Interviewer: The target is the anaerobic benzoate catabolism transcriptional regulator from Bacillus: MASKEFGLYIKILREEKGFHSQRALSSKIGVSNATIARIERGETSASYETLCKMADVFSIDYRDLVDKQDSFEEPKEMTLHEKLKMLNEGQLRKINQLLDELLKGK

The starting antibody Fv, numbered sequentially along each chain, is: VH: EVQLLESGGGLVQPGGSLRLSCAASGFTVERAEMSWVRQAPGKGLEWVSSISLGDDDTYYADSVKGRFTISRDNSKNTLYLQMNSLRAEDTAVYYCARMRVTEISPRRDQPVWGQGTTVTVSS VL: QAVLTQPASLSASPGASASLTCTLRSGISVGSRRIYWYQQKPGSPPQYLLKYKSDSNKQQGSGVPSRFSGSKDASANAGILLISGLQSEDEADYYCMIKRRKRLVFGGGTKLTVL

A model of the two together, with the target as the first chain:
């Protein structure tokens, strides 16, 4: 999951490295300004390629950026639909029985 | 040297209030993920609250939501826990913890705990 | 069902190894999680031991002996703290922790007795 905390870290690092606008960085590494903006707002994760490009222009080890993003992001959890797709017929029957029980008195 | 020093614990009656403080040194609380974790006598560790680095988003355990407020004063480099409507089950040692900080490389960034401050809620 | 489950107690002999488990609830995969481990002795705050996500993504705490190590058992959906060459000072409570949905989630703790 994308992280606002990682986005803030990137914003601070970008400014420290002399890229005083998102467009200055996006132009230098060849990604859209919208991509940098979404990363900094925590709306999307930076791809491995984007992190490597950032590390290169920042003159830092790309593994530090990869590790930093990984440390802030939480694993995505399965939706109800994804969980239901993993159940066998016996398990689904039990879930349907539970739903029938919960719907009593409606 | 990184240090966390909690204070403000004590004896309070049910329904009362206390404010805990955690003075930090060796890092900047504004750029750190900070948490309160408590431990009731003879029991395990229980997360109470956290405040995000940078943007002050706050998170609370269900057991304390609406009664406790985590905050920080960046000018004093200090974390607070305001505890209202205290109950007997809030009796515990309260620890301040730094979970991570942006100032340190991920390879050297490790959790740091304070010594704790004791809160006793009793008639 | 608790998010993290640890056995309440474990005993092992000096010089032996202890394998402490931290089992995640069904529906939460250990493979994608970073597992933190803490040691706590009576009257003291918890002490950070290590964190483990994978062999390439782990950290030993400062001053923590190398006989403490982390791993995972994917088939059991569990994090593992291995303590080899047990010494009497390893007798303590051990807690696992994960970060989930911006919260810290602790296991119930395991009391390790060395005898």
């Amino acid at each position: 999951m994308a992280s606002k905390e990682f986005g803030l870290y990137i914003k601070i690092l970008r400014e420290e490295k002399g890229f005083h606008s998102q467009r200055a960085l996006s132009s230098k590494i060849g990604v859209s300004n919208a991509t940098i903006a979404r990363i900094e707002r925590g709306e999307t994760s930076a791809s491995y390629e984007t992190l490597c490009k950032m590390a290169d222009v920042f003159s830092i080890d790309y593994r530090d950026l990869v590790d930093k993003q990984d440390s802030f992001e939480e694993p995505k959890e399965m939706t109800l639909h994804e969980k239901l797709k993993m159940l066998n017929e016996g398990q689904l029957r039990k879930i349907n029985q539970l739903l029938d029980e919960l719907l009593k008195g409606k | 040297e990184v240090q966390l020093l909690e204070s403000g614990g004590g004896l309070v009656q049910p329904g009362g209030s206390l404010r805990l403080s955690c003075a930090a040194s060796g890092f900047t609380v504004e750029r750190a993920e900070m948490s309160w974790v408590r431990q009731a006598p003879g029991k395990g560790l229980e997360w109470v609250s956290s405040i995000s680095l940078g943007d002050d988003d706050t998170y609370y355990a269900d057991s304390v939501k609406g009664r406790f407020t985590i905050s920080r004063d960046n000018s004093k480099n200090t974390l607070y826990l305001q505890m209202n409507s205290l109950r007997a089950e809030d009796t515990a040692v309260y620890y301040c913890a730094r979970m991570r900080v942006t100032e340190i490389s991920p390879r050297r960034d490790q959790p740091v705990w304070g010594q704790g401050t004791t809160v006793t809620v009793s008639s | 069902q608790a998010v993290l489950t640890q056995p309440a107690s474990l005993s092992a002999s000096p010089g032996a190894s202890a394998s402490l488990t931290c089992t995640l609830r069904s529906g939460i995969s250990v493979g994608s999680r970073r597992i933190y481990w803490y040691q706590q002795k009576p009257g003291s705050p918890p002490q950070y031991l290590l964190k483990y996500k994978s062999d390439s993504n782990k950290q030993q705490g400062s001053g923590v002996p190398s006989r403490f190590s982390g791993s995972k058992d994917a088939s059991a959906n569990a994090g593992i703290l291995l303590i080899s060459g047990l010494q009497s000072e390893d007798e303590a409570d051990y807690y696992c922790m994960i970060k989930r949905r911006k919260r810290l989630v602790f296991g119930g703790g395991t009391k390790l007795t060395v005898l």

Designer: All structures and binding effects here are computed by a model, not measured.

Interviewer: Does the VL R101G design outperform the starting antibody in binding the target?

Designer: No, it is predicted to underperform by a wide margin. In CDR-L3, VL R101 forms a salt bridge with target E77 and a backbone hydrogen bond to target E74. With glycine, the model cannot place the antibody reliably, so there are no new contacts to interpret. Losing the charge and loosening the loop may both contribute. The starting antibody remains our template, the design each mutation is made on and compared with.

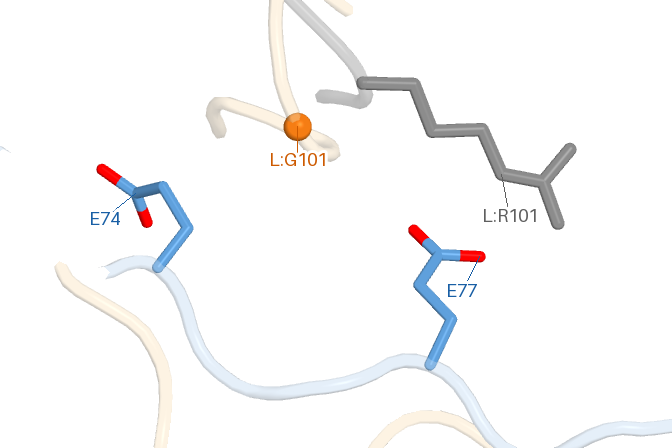
VL R101G near target E74 and E77, with the old side chain in gray, the new one in orange and target residues in blue. Only one of the repeated predictions is pictured each time, with dashes for its possible hydrogen bonds; the description keeps to bonds found in a majority of the models.

Interviewer: After VL K99R, does the antibody attach better than before?

Designer: Yes, it is predicted to attach better. Lysine and arginine at this CDR-L3 position both only graze target E74, so the contacts do not explain the gain. Arginine's broader charged group may suit the acidic target loop. VL K99R goes into the template.

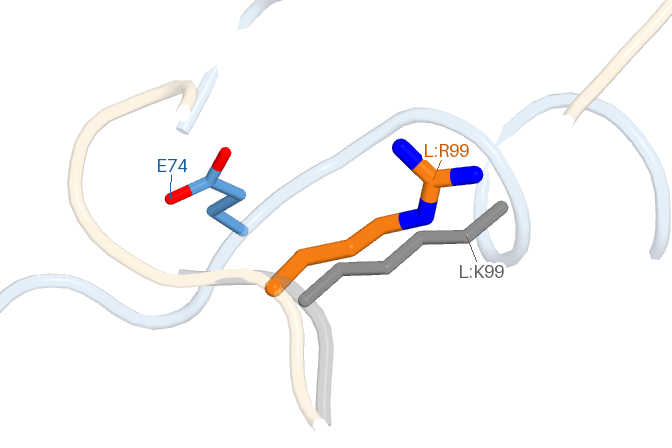
VL K99R beside target E74.

Interviewer: Does VH V101L make this a better or a worse binder?

Designer: Neither; predicted binding stays comparable. This CDR-H3 residue hydrogen-bonds to target K68 through its backbone, before and after the mutation. A main-chain bond needs no particular side chain, which probably explains why the extra carbon matters so little. The template keeps valine.

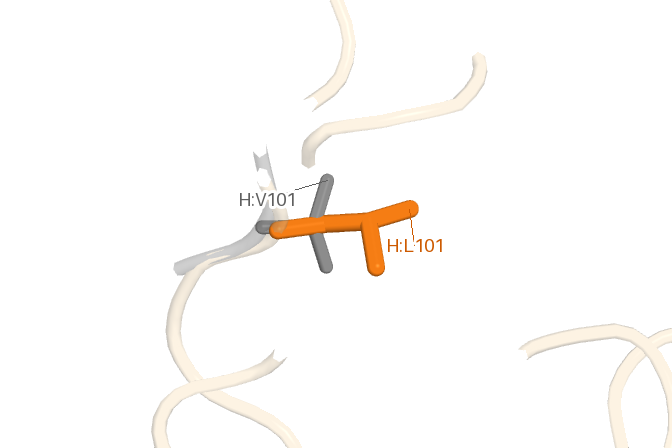
VH V101L, with no target residue near enough to be drawn.

Interviewer: Is it fair to say that VH T102L outperforms the template?

Designer: No, its computed performance is on par. The CDR-H3 threonine rests against target Y9, and leucine reaches target L8 as well. Meanwhile VH L53 loses its own contact with target L8, so the larger side chain may simply redistribute the packing along this helix. Threonine stays.

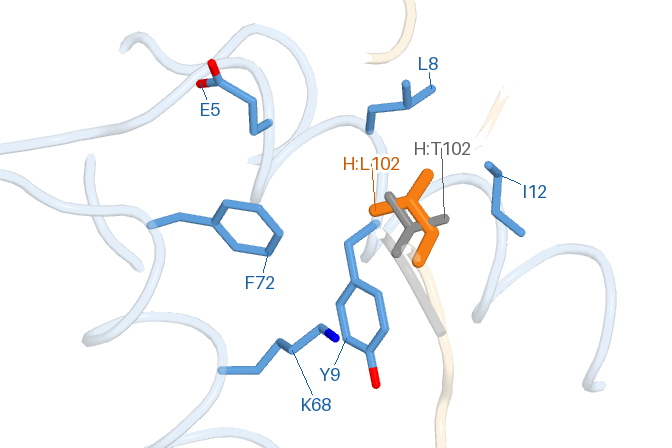
VH T102L among target E5, L8, Y9, I12, K68 and F72.

Interviewer: With VH D109L, does the antibody attach more tightly?

Designer: No, it is expected to attach less well. The aspartate in CDR-H3 makes a salt bridge with target K68, whereas leucine hardly reaches that lysine. The likely cost is leaving a positive target group without its acidic partner, a role no hydrocarbon side chain can fill. The mutation is dropped.

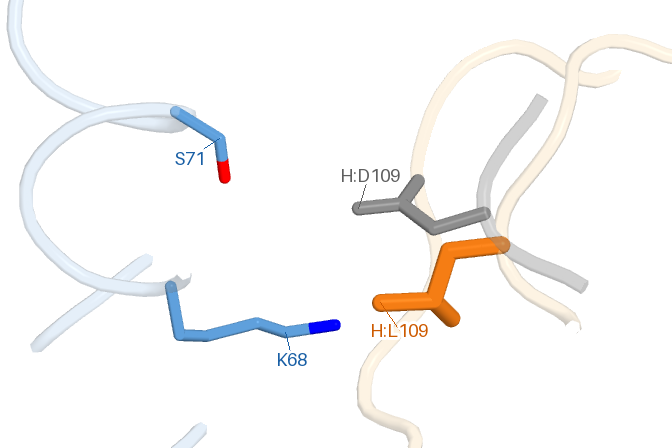
VH D109L with target K68 and S71.

Interviewer: Is the binder better or worse with VH I104M?

Designer: Neither, according to the prediction. Isoleucine here in CDR-H3 only brushes target Y9. Methionine shows a backbone hydrogen bond to target K68, while VH L53 gives up its packing against target L8. These small shifts may offset each other, and the template is unchanged.

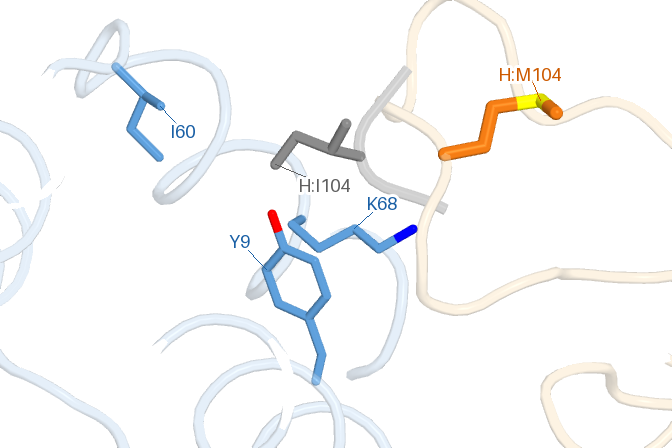
VH I104M with target Y9, I60 and K68.

Interviewer: Does the VH R100Y design outperform the template?

Designer: No, it is modelled to underperform. The CDR-H3 arginine lies against target F72 and hydrogen-bonds to the backbone of target S71. Tyrosine preserves the packing but loses the bond, and a salt bridge gained between VH R107 and target D64 does not compensate. This suggests that arginine's long reach and hydrogen-bonding tip matter at this end of the target helix.

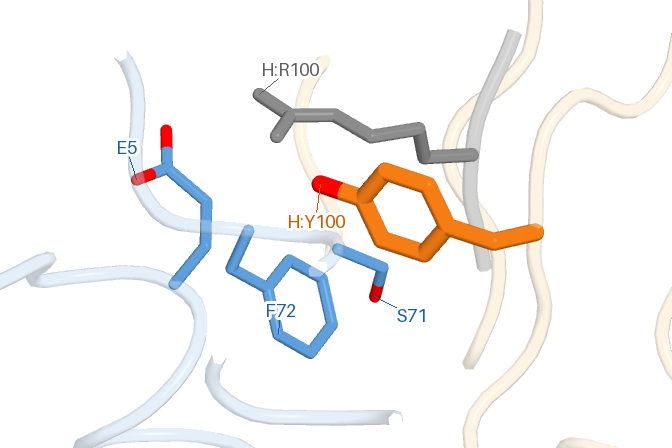
VH R100Y near target E5, S71 and F72.

Interviewer: Does the antibody hold the target better after VL S32D?

Designer: No, it is predicted to hold about as before. Serine and aspartate at this CDR-L1 position both sit against target P75, which offers a negative charge nothing to pair with. A backbone hydrogen bond appears between VH I104 and target Y9, without evident benefit. The template retains serine.

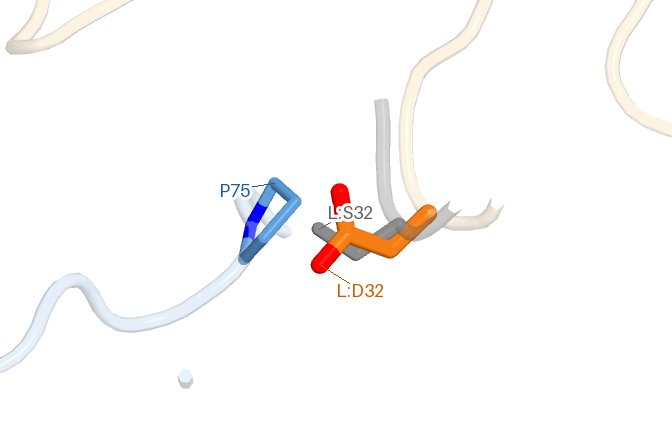
VL S32D beside target P75.

Interviewer: Does VH D55Q turn it into a better or a worse binder?

Designer: Neither; it stays comparable in the model. The CDR-H2 aspartate has only a glancing contact with target K4, and glutamine merely skims target K4 and E5. Elsewhere, VL K53 gains packing against target D70. The mutated position seems too peripheral for its charge to count for much, and the mutation is not kept.

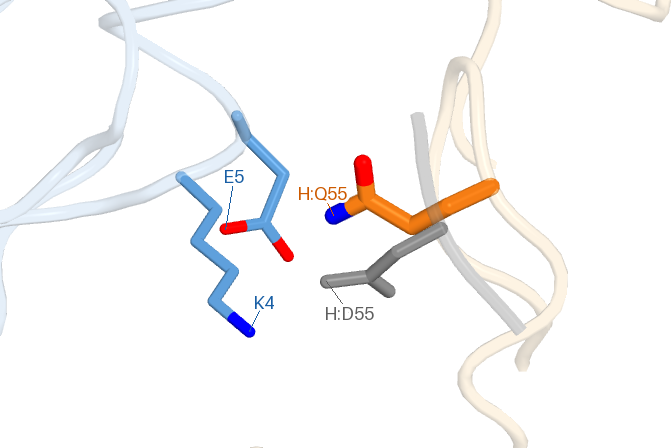
VH D55Q with target K4 and E5.

Interviewer: Would you say VH E103D outperforms the template?

Designer: No, predicted performance is level. Either acid at this CDR-H3 position uses its backbone to hydrogen-bond to target K68. Shortening the side chain preserves that bond and the charge, which plausibly accounts for the tie. Glutamate remains.

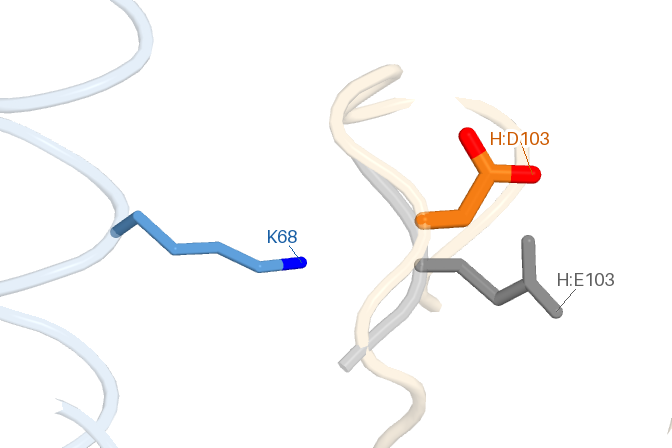
VH E103D beside target K68.

Interviewer: After VL N57R, does the antibody attach better?

Designer: Yes, it is expected to attach better. The CDR-L2 asparagine makes a hydrogen bond to target D70. Arginine packs against that aspartate and forms salt bridges with target D67 and D70, which lie about a helical turn apart. A long, positive side chain appears to suit this acidic patch better than a short, neutral one. VL N57R joins VL K99R in the template.

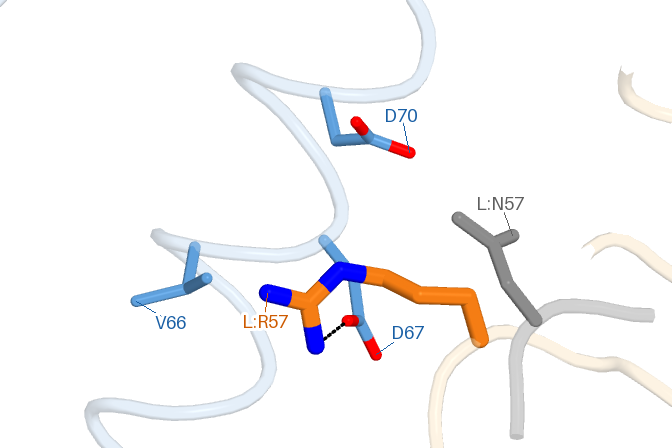
VL N57R with target V66, D67 and D70.

Interviewer: Does VH T102K give a better or a worse binder?

Designer: A worse binder, by prediction. In the current template the threonine touches target Y9 and I12, and so does lysine, so the contacts alone give no reason. Since leucine is tolerated here, size is a less likely culprit than the cost of bringing a charge against a largely nonpolar patch. Threonine stays again.

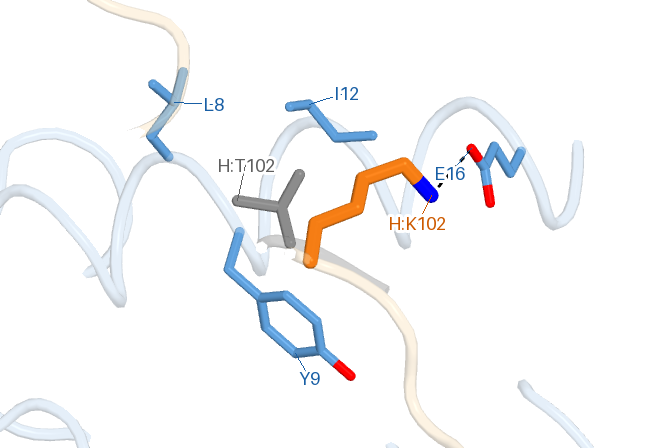
VH T102K among target L8, Y9, I12 and E16.

Interviewer: Does the VL R34I design outperform the template?

Designer: Yes, it is predicted to outperform it. The CDR-L1 arginine has a salt bridge with target D70 and leans on target S71, while isoleucine simply packs against target D70. Around it, framework residue VL K51 gains a salt bridge with target D67, VL R57 moves its packing from target D70 to V66, and VL R99 settles against target E74.

With VL K53 and VL R57 already near target D70, the old arginine may crowd the area with positive charge, and a compact, neutral residue may let its neighbours fit better. VL R34I is carried forward.

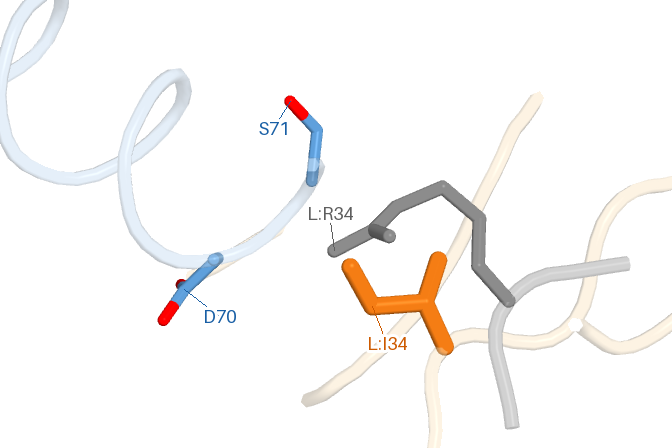
VL R34I with target D70 and S71.

Interviewer: With VL S32N, does the antibody attach better than before?

Designer: No, modelled attachment is about the same. Asparagine rests on target P75 as serine does, and VL R57 regains packing against target D70. Together with the aspartate result, this suggests that several small polar residues serve equally well against the proline. The template is unchanged.

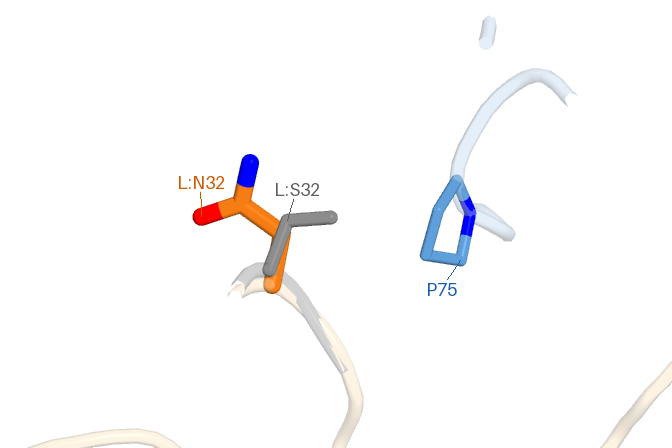
VL S32N beside target P75.

Interviewer: Is it a better or a worse binder with VH L53H?

Designer: It is predicted to be worse. The CDR-H2 leucine nestles against target E5 and F72. Histidine keeps those contacts, reaches target L8 and hydrogen-bonds to the backbone of target E5, while VL R57 picks up packing on target D70. However, VH E103 loses its backbone bond to target K68, and VL R99 no longer packs against target E74. The rigid, polar ring may win local contacts at the expense of the wider fit. Leucine stays.

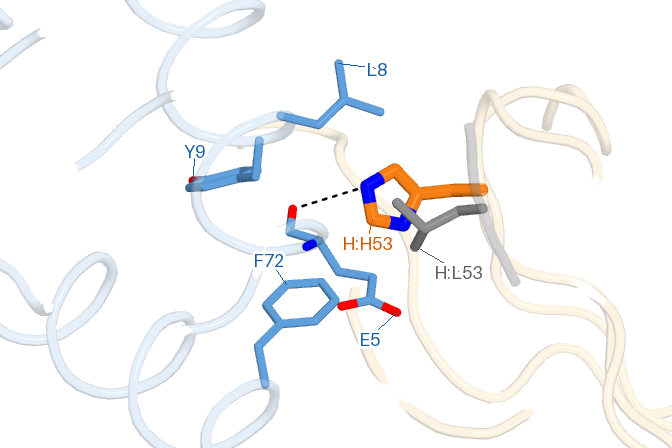
VH L53H among target E5, L8, Y9 and F72.

Interviewer: Does VH I104L outperform the template?

Designer: No, computed performance is on par. In this template the isoleucine lies against target L13, and leucine does likewise, with VL R57 again adding contact with target D70. As methionine also makes little difference, the exact shape of this hydrophobic side chain seems unimportant. Isoleucine is retained.

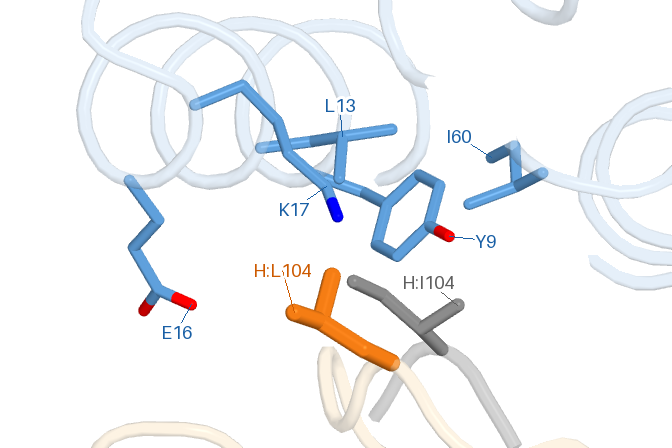
VH I104L with target Y9, L13, E16, K17 and I60.

Interviewer: Which design ranks highest overall?

Designer: The one combining VL K99R, VL N57R and VL R34I. It is predicted to bind far better than the starting antibody, with moderate confidence in the modelled interface. Its sequence is: VH: EVQLLESGGGLVQPGGSLRLSCAASGFTVERAEMSWVRQAPGKGLEWVSSISLGDDDTYYADSVKGRFTISRDNSKNTLYLQMNSLRAEDTAVYYCARMRVTEISPRRDQPVWGQGTTVTVSS VL: QAVLTQPASLSASPGASASLTCTLRSGISVGSRIIYWYQQKPGSPPQYLLKYKSDSRKQQGSGVPSRFSGSKDASANAGILLISGLQSEDEADYYCMIRRRKRLVFGGGTKLTVL

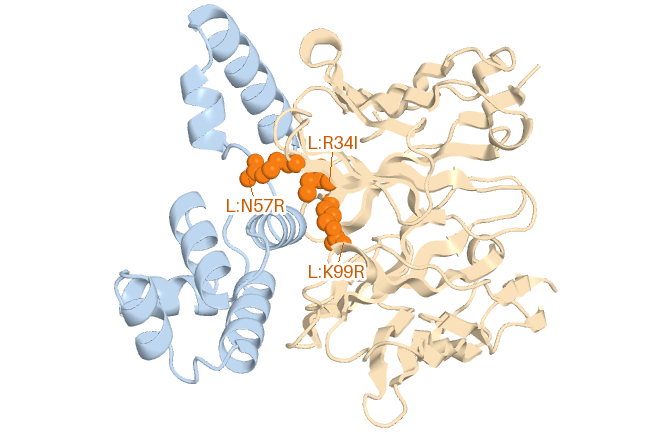
The whole final complex, with the target in pale blue, the antibody in pale orange and the side chains of VL I34, VL R57 and VL R99 as orange spheres.

Interviewer: What does this target want from a binder?

Designer: The predictions favor well-placed positive side chains facing its acidic surfaces. At the target loop carrying E74 and E77, that means keeping VL R101 and choosing arginine over lysine at VL 99, with VL R33 and VL R100 also pairing with target E77. At the helical patch of target D67 and D70, they favor arginine at VL 57 alongside VL K51 and VL K53. More charge is not always preferred, since isoleucine beats arginine at VL 34 in that setting.

On VH, they favor arginine at 100 to reach the backbone of target S71, aspartate at 109 to pair with target K68, leucine at 53 against target E5 and F72, and an uncharged residue such as threonine or leucine at 102 against target Y9. VH 101 and 103, which bond through their backbones, tolerate conservative mutations, and the alternatives at VH 55, VH 104 and VL 32 change little.

The predictions argue against glycine at VL 101, leucine at VH 109 and tyrosine at VH 100, each of which removes a charged side chain that has a partner on the target. They also disfavor lysine at VH 102 and histidine at VH 53, which bring charge or polarity to places where the target appears to prefer nonpolar packing.